# Fitting an antibody to a helix and loop on a stress-response A/B barrel protein

This site poses a mixed chemical problem: acidic side chains and lysines lie beside nonpolar residues and a loop rich in glycine and proline. A binder has to cover that surface without burying charges that lack partners. The target was a stress-response A/B barrel domain-containing protein from Pleosporomycetidae, and the binder was an antibody Fv. All structures were modeled, and the binding effects estimated from them have not been tested experimentally.

Target sequence: MPQIQRLTLFKIPDAADLDQALAAYAKLEANNQKDGKPYILQMKAYKLHEDERSQGYTLAARTVFASLDDMKYYDNDCPAHGELKATVKPLIKGGPPLVLYMDF

Starting Fv: VH: QVQLQQSGPELVKPGASVKISCKASGYTSTSYFMNWVKQRPGQGLEWIGRIFLLNGGTNYSEKFKGKATLTADKSSSTAYMHLSSLTSVDSAVYFCARENLAMSWFDVMDYWGQGTSVTVSS VL: DILLTQSPAILSVSPGERVSLSCRASQSVYTDLHWYQQRTNGSPRPLIKYASTLVSGIPSRFSGSGSGTDFTLNINSVESEDIADYFCQQDYGYVDTFGAGTKLELK

Modelled complex:
Amino acid sequence: MPQIQRLTLFKIPDAADLDQALAAYAKLEANNQKDGKPYILQMKAYKLHEDERSQGYTLAARTVFASLDDMKYYDNDCPAHGELKATVKPLIKGGPPLVLYMDF
Amino acid sequence: QVQLQQSGPELVKPGASVKISCKASGYTSTSYFMNWVKQRPGQGLEWIGRIFLLNGGTNYSEKFKGKATLTADKSSSTAYMHLSSLTSVDSAVYFCARENLAMSWFDVMDYWGQGTSVTVSS
Amino acid sequence: DILLTQSPAILSVSPGERVSLSCRASQSVYTDLHWYQQRTNGSPRPLIKYASTLVSGIPSRFSGSGSGTDFTLNINSVESEDIADYFCQQDYGYVDTFGAGTKLELK
């Protein structure tokens, strides 16, 4: 039963907005719960270096889950992730974030 | 079944305030934005703002800052819009409309309330 | 704010006609443009999301195309129930905006 690694890439062009998004991920780390326990195995968000090959992405978030079921909970039911989405959505320009996940 | 039920019509005098409500049922309201949209008679739609019911976070159209204030009561799944210092240009139908944040960060306003008519008369 | 310009303002049609409604954005919104229908005395409902994706439950005679600044809603064969106002809306910017609408009416 493989763990799931997930990368979420954002186009957030304003520097102050990037700091706000990083703070939102710190809150997610502190507050994520499933059945009263933290369930996200690893998480960190990173400002990206400027490079034309990055196609305008400026922030990357890495999250690791024990299973696809935990990632489904993260997307659909996790209140802490819902708060992160509400905070970060207005900061994004150029379309939705890119979400990639794989066995880990 | 998703349903957004808005409060009834308001007839008010210039300078007054009004608070209209939008009660959500048939889904988990903490996973959605509630948007508010204005429509004057015979006119198009104007977006006022949105509120995230889980934490009360808001953002507003610049035109409506100082005019509209969005609040929510998570326990009753109800969103509210307060309109202040009413004048004739505020006479309109006001809609609430939900926006899903679950699997998609950017989606449409898929379910709309029936609208609340506000009439400002001298 | 991103201005959306819809044309024509009013379009008169006979049943069975093919129609195209235009929406132009004042700057690129990529594909973050949506179409809504509002019948007389009704609430708006979504038809097309992300320029070209048909919303579940909407008849296949509706379709959308475009990206960047120029977008089109098509109705392949107009039916009497399609008589309504049609609005485009963008959510690319920090704030949402709507176009002024196109009124579709019978000849």

Binder residues are marked HC (heavy chain) or LC (light chain), and unmarked residues belong to the target. Numbering is sequential along each chain, not by an antibody scheme.

## The helical face and its rim

The first variant, HC F33Y/HC L101F/LC Y30F, decreased predicted affinity relative to the starting design. Originally, HC F33 lay against A86 and K89, HC L101 touched K85 and hydrogen-bonded to it through its backbone, and LC Y30 covered G94. The variant could not be placed reliably, so its contacts offered no explanation.

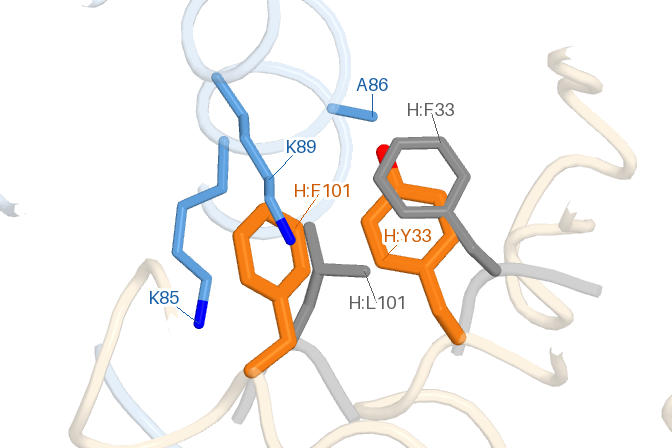
HC L101F and HC F33Y near K85, A86 and K89, with old side chains in gray, new ones in orange and target residues in blue. In every panel, a dashed line is a polar contact in that particular model; a bond that most other predictions lack is treated as absent in the text.

HC L54K/HC F106T/LC Y30T left predicted affinity about the same, so the start remained the running best. HC K54 traded packing on P79 for a salt bridge with E83. HC T106 only grazed K89, where phenylalanine had covered K89, I92, G95 and P96, and LC T30 lost G94. The pose shifted, and new contacts may have offset the losses.

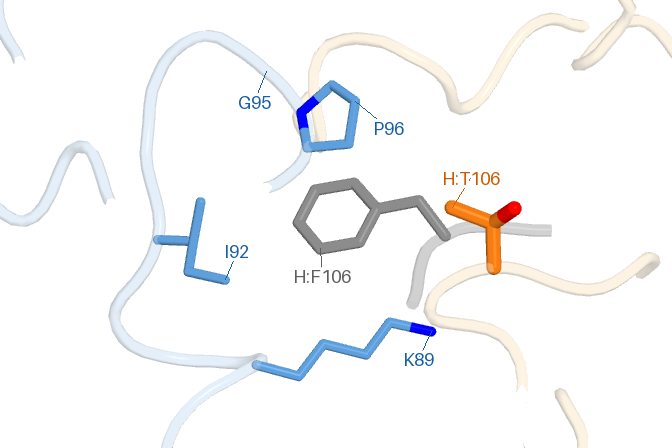
HC F106T beside target K89, I92, G95 and P96.

HC L54H/LC D32N/LC Y94F was about level by the score and was not kept. HC H54 held P79 and added E83, while LC N32 stayed as marginal to G95 and P96 as the aspartate had been. LC F94 still rested on P90, suggesting that this contact did not need the hydroxyl.

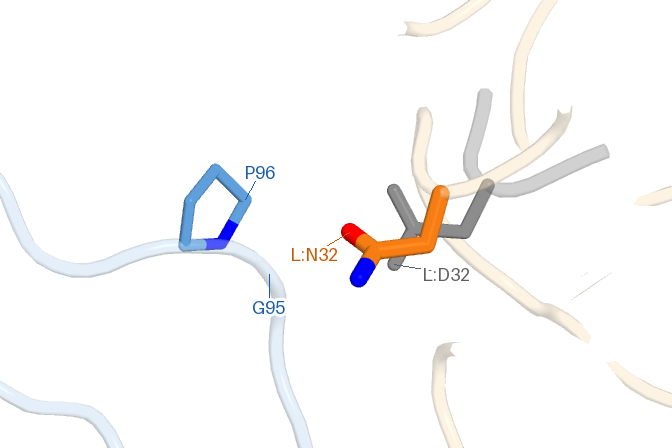
LC D32N near target G95 and P96.

With HC F52H/HC N55R/HC E99Q, predicted affinity decreased sharply. HC F52 had covered G82 and A86, HC N55 had touched E83, and HC E99 had formed a salt bridge with K89. No dependable pose emerged, though a more polar ring and the loss of a countercharge were both plausible costs.

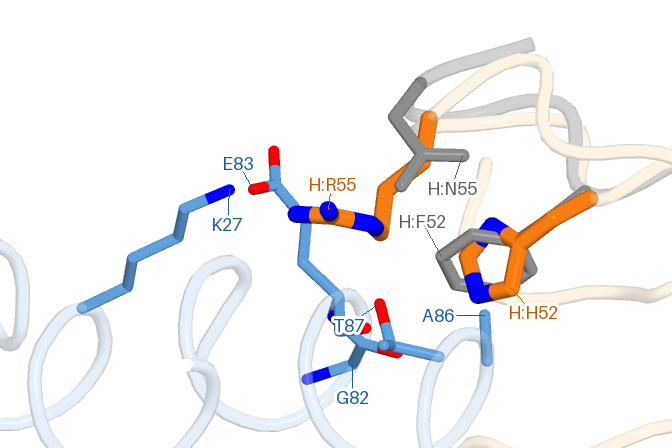
HC N55R and HC F52H, laid onto the earlier design's pose, with target K27, G82, E83, A86 and T87.

## CDR-H3 and the neighboring loops

HC L101Y/HC A102R/HC W105I was far inferior by the score. The backbones of HC L101 and HC A102 had hydrogen-bonded to K85, while HC W105 lay among F10, L84, K85, V88, K89, I92 and P97. Redistributing so much bulk may have disturbed the loop, but the new pose was too uncertain to tell.

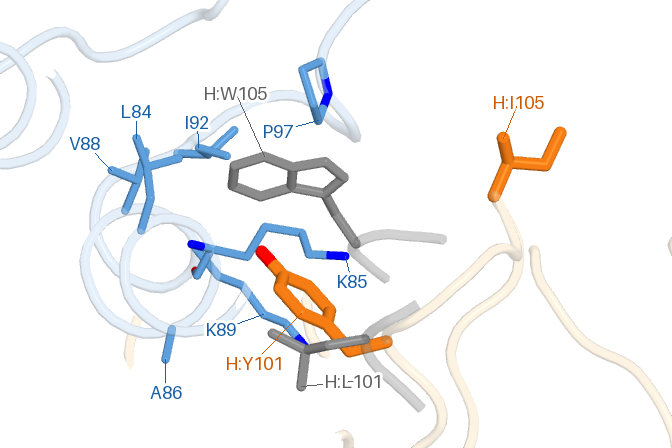
HC W105I and HC L101Y, superimposed on the earlier pose, with target L84, K85, A86, V88, K89, I92 and P97.

For HC F52V/HC A102V/LC Y92K, predicted affinity decreased. The substitutions removed rings from G82 and A86 on the helix and from K93 and G94 in the loop, and put a branched residue where the backbone had bonded to K85. Repulsion between LC K92 and K93 was conceivable, but there was no trustworthy pose to confirm it.

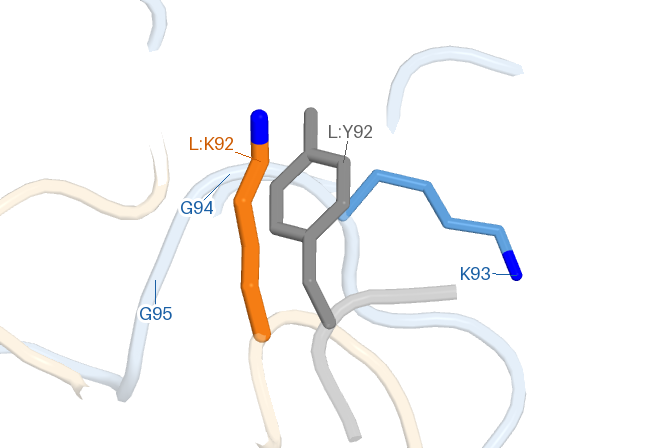
LC Y92K alongside target K93, G94 and G95.

HC M103D/HC D107W/LC Y94K greatly increased predicted affinity and became the running best. HC D107 had made no lasting contact, whereas the tryptophan lay against K85 and K89. An indole suits the long hydrocarbon stems of lysines, making this a plausible contributor, although no variant isolated it.

The other changes looked unhelpful: HC D103 put a like charge near D75, where methionine had packed, and LC K94 lost P90. Elsewhere, HC S29 and HC A102 gained contacts with N76, while HC F106 left K89 and I92.

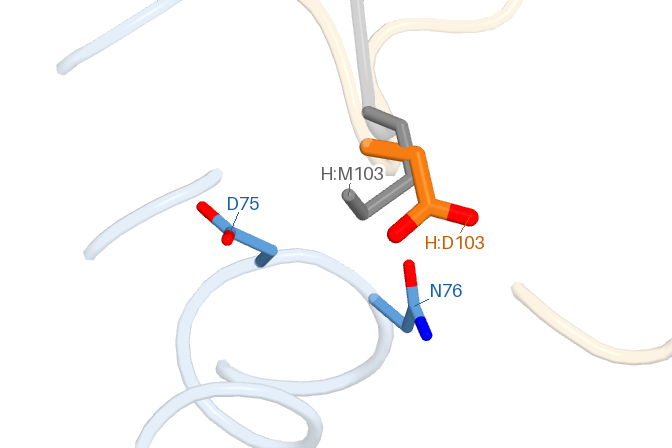
HC M103D next to target D75 and N76.

Against this new running best, HC F33W/HC L101Y/HC W105M was inferior by the score. HC W33 kept A86, but HC Y101 lost the backbone hydrogen bond to K85 while packing on K85 and K89. HC M105 touched V99 in place of the tryptophan's broad patch. Either CDR-H3 change could have contributed.

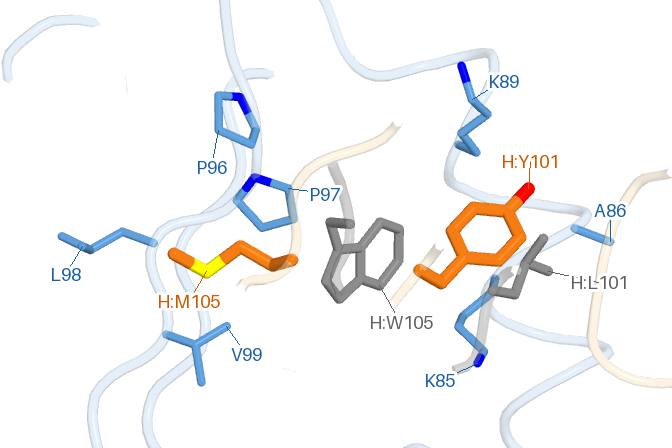
HC W105M and HC L101Y with target K85, A86, K89 and P96 through V99.

HC W107K/LC Y30G/LC Y92F brought a large decrease in predicted affinity. HC K107 no longer engaged K85 and K89, which may have repelled it. LC G30 lost G94, and LC F92 stayed against K93 without the backbone hydrogen bond seen in the running best. Contact thus thinned on both helix and loop.

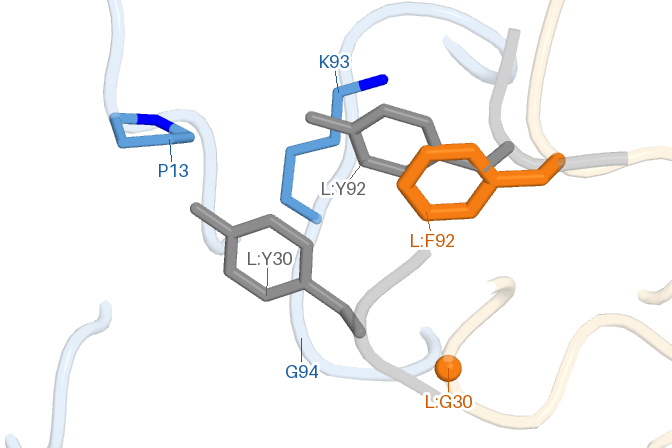
LC Y92F and LC Y30G near target P13, K93 and G94.

## The ends of the helix and the adjoining loop

HC S31L/HC N55K/LC Y92I was far superior by the score, and all three substitutions were carried forward. HC L31 settled against D77, where serine had only skimmed N76 and G82. HC K55 kept the contact with E83 without forming a salt bridge, and LC I92 preserved both the packing and the backbone bond to K93.

Meanwhile, K89 exchanged its salt bridge with HC E99 for one with LC D32 and gained a hydrogen bond to the LC D91 backbone. LC K94 also reached P90. The gain may therefore have come partly from better seating of the light chain.

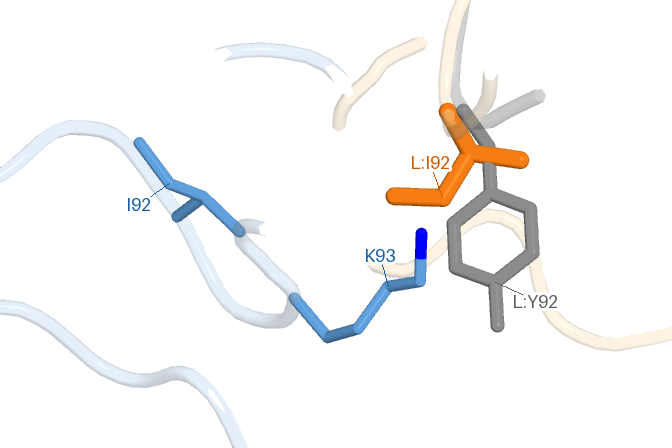
LC Y92I beside target I92 and K93.

From that design, HC F52Q/LC D32T/LC I92L decreased predicted affinity. HC Q52 hydrogen-bonded to E83 but gave up the ring's coverage of G82, E83 and A86. LC T32 lost the salt bridge to K89, which returned to HC E99, and LC L92 lost the backbone bond to K93. The new polar contacts apparently did not repay these losses.

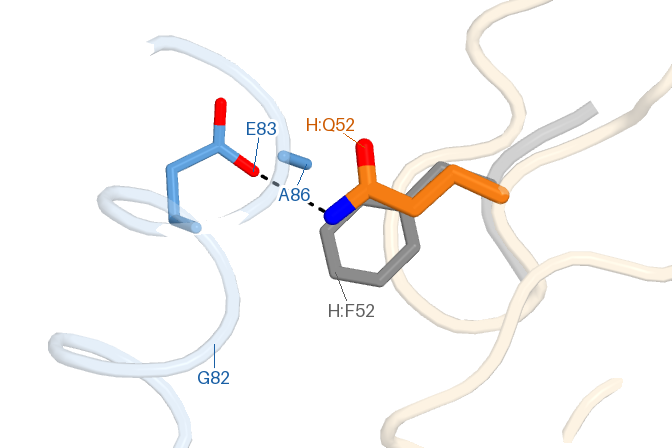
HC F52Q with target G82, E83 and A86.

HC F106Y/LC Y30L/LC D32Y proved inferior by the score. HC Y106 retained P96, while LC L30 kept K93 but lost G94. LC Y32 replaced the K89 salt bridge with hydrogen bonds to the target backbone at I92 and G95. K89 also lost its bond to the LC D91 backbone and paired with HC E99 near the positive HC R50, possibly a poorer setting.

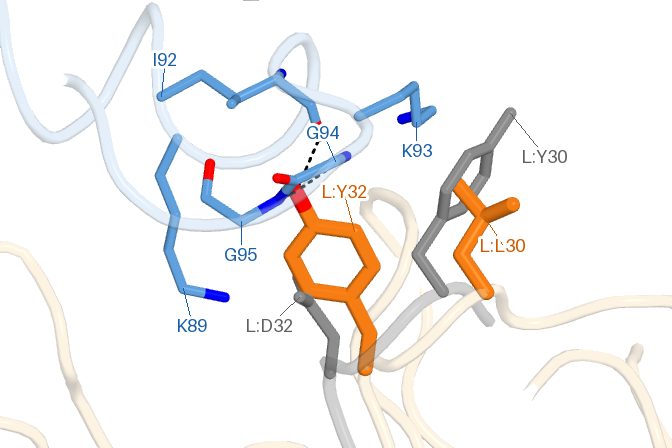
LC D32Y and LC Y30L with target K89 and I92 through G95.

Predicted affinity hardly changed with HC A102S/HC W105S/HC W107D, and the running best stood. HC S102 added a backbone-to-backbone hydrogen bond to its N76 contact. However, HC S105 lost the tryptophan's entire patch, and HC D107 merely brushed K89, which switched from LC D32 to HC E99. The contacts did not explain why removing both tryptophans cost so little.

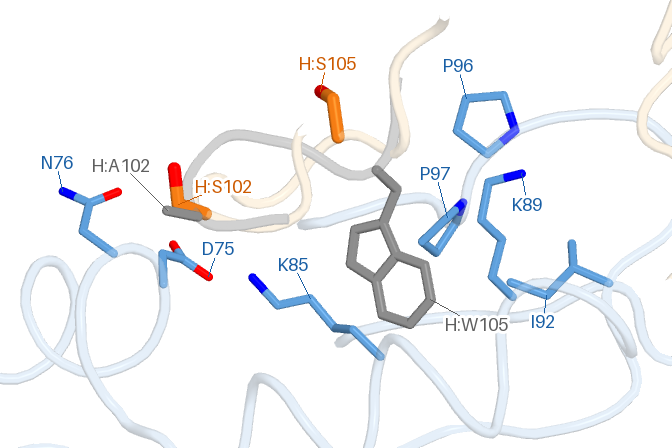
HC W105S and HC A102S with target D75, N76, K85, K89, I92, P96 and P97.

## The middle of the helix

HC F52L/HC F106H/LC I92Y decreased predicted affinity steeply. HC H106 and LC Y92 kept their predecessors' contacts with P96 and K93, respectively, but HC L52 lost G82 and E83 and scarcely reached A86. A flat ring probably fits over glycine and alanine better than a branched chain does. K89 also lost its bonds to LC D32 and the LC D91 backbone.

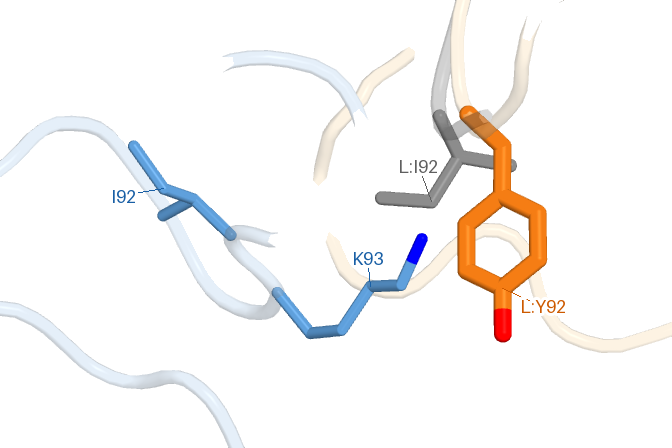
LC I92Y near target I92 and K93.

By the score, HC F33N/HC F52D/HC L54K was far inferior. Both phenylalanines had covered A86, and neither polar replacement held on to the target. HC K54 again swapped P79 for a salt bridge with E83. Because that substitution had appeared in an earlier neutral variant, the missing rings were the likelier cause.

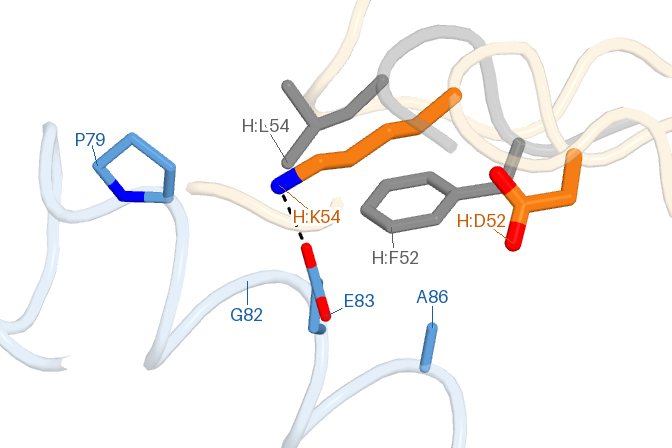
HC L54K and HC F52D with target P79, G82, E83 and A86.

## The glycine and proline loop

HC F106Y/LC D32Q/LC K94V gave essentially unchanged predicted affinity and was not adopted. HC Y106 kept P96, and LC V94 kept P90. LC Q32 traded the K89 salt bridge for a hydrogen bond to the backbone of target I92. K89 again paired with HC E99 near HC R50, so that arrangement alone was unlikely to explain the earlier decreases.

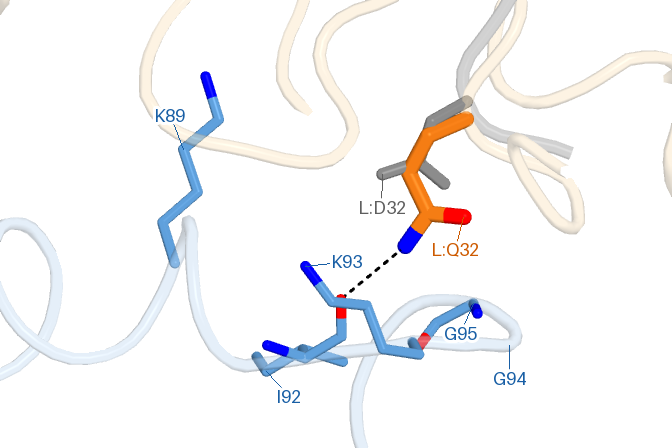
LC D32Q beside target K89 and I92 through G95.

With HC F33Y/HC F106L/LC Y50E, predicted affinity decreased. HC Y33 still met A86 and HC L106 still met P96, but LC E50 only grazed K89 and P96, where tyrosine had rested on the proline. Aromatic rings pair well with proline, so removing both from around P96 may have hurt.

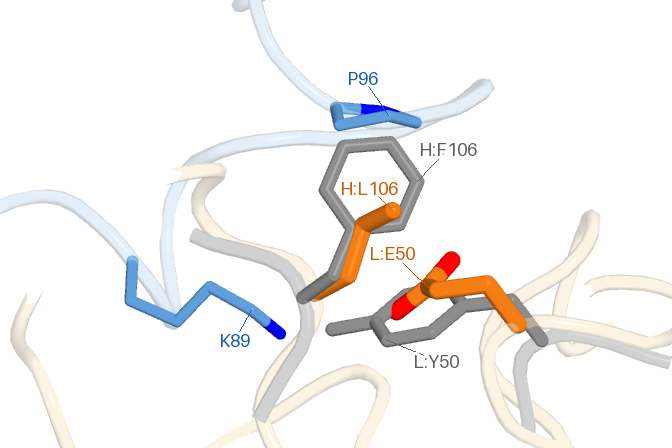
LC Y50E and HC F106L near target K89 and P96.

## The interface as a whole

The best design overall carried HC S31L/HC N55K/HC M103D/HC D107W/LC Y92I/LC Y94K. Its predicted affinity was far above that of the start, and its interface was modeled with confidence.

Final Fv: VH: QVQLQQSGPELVKPGASVKISCKASGYTSTLYFMNWVKQRPGQGLEWIGRIFLLKGGTNYSEKFKGKATLTADKSSSTAYMHLSSLTSVDSAVYFCARENLADSWFWVMDYWGQGTSVTVSS VL: DILLTQSPAILSVSPGERVSLSCRASQSVYTDLHWYQQRTNGSPRPLIKYASTLVSGIPSRFSGSGSGTDFTLNINSVESEDIADYFCQQDIGKVDTFGAGTKLELK

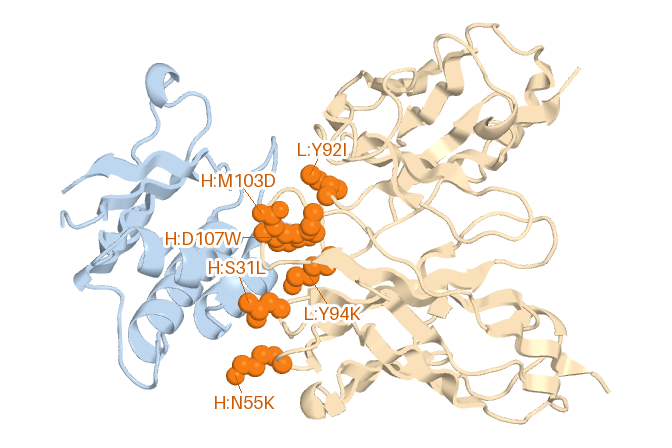
The final complex, with the target in pale blue, the binder in pale orange and side chains that differ from the start as orange spheres.

Substitutions always came in groups, so preferences at single positions remain inferences. On the helix, the predictions favored phenylalanines at HC 33 and HC 52 over the small residues A86 and G82, and leucine at HC 101 against K85. Every variant that replaced one of these fared worse. On the loop, they favored LC I92 with its backbone bonded to K93, and aromatic side chains near G94 and P96.

K89 appeared to want an acidic partner, which either chain could supply. HC W107 against the lysines and HC L31 against D77 each accompanied a large predicted gain. HC W105 covered the broadest patch, although one variant lost both tryptophans at little cost. LC 94 tolerated varied chemistry.

The predictions argued against small or polar replacements for the rings over A86, bulky aromatics at HC 101, lysine at HC 107 or LC 92 facing the target's own lysines, and stripping the aromatic cover from P96.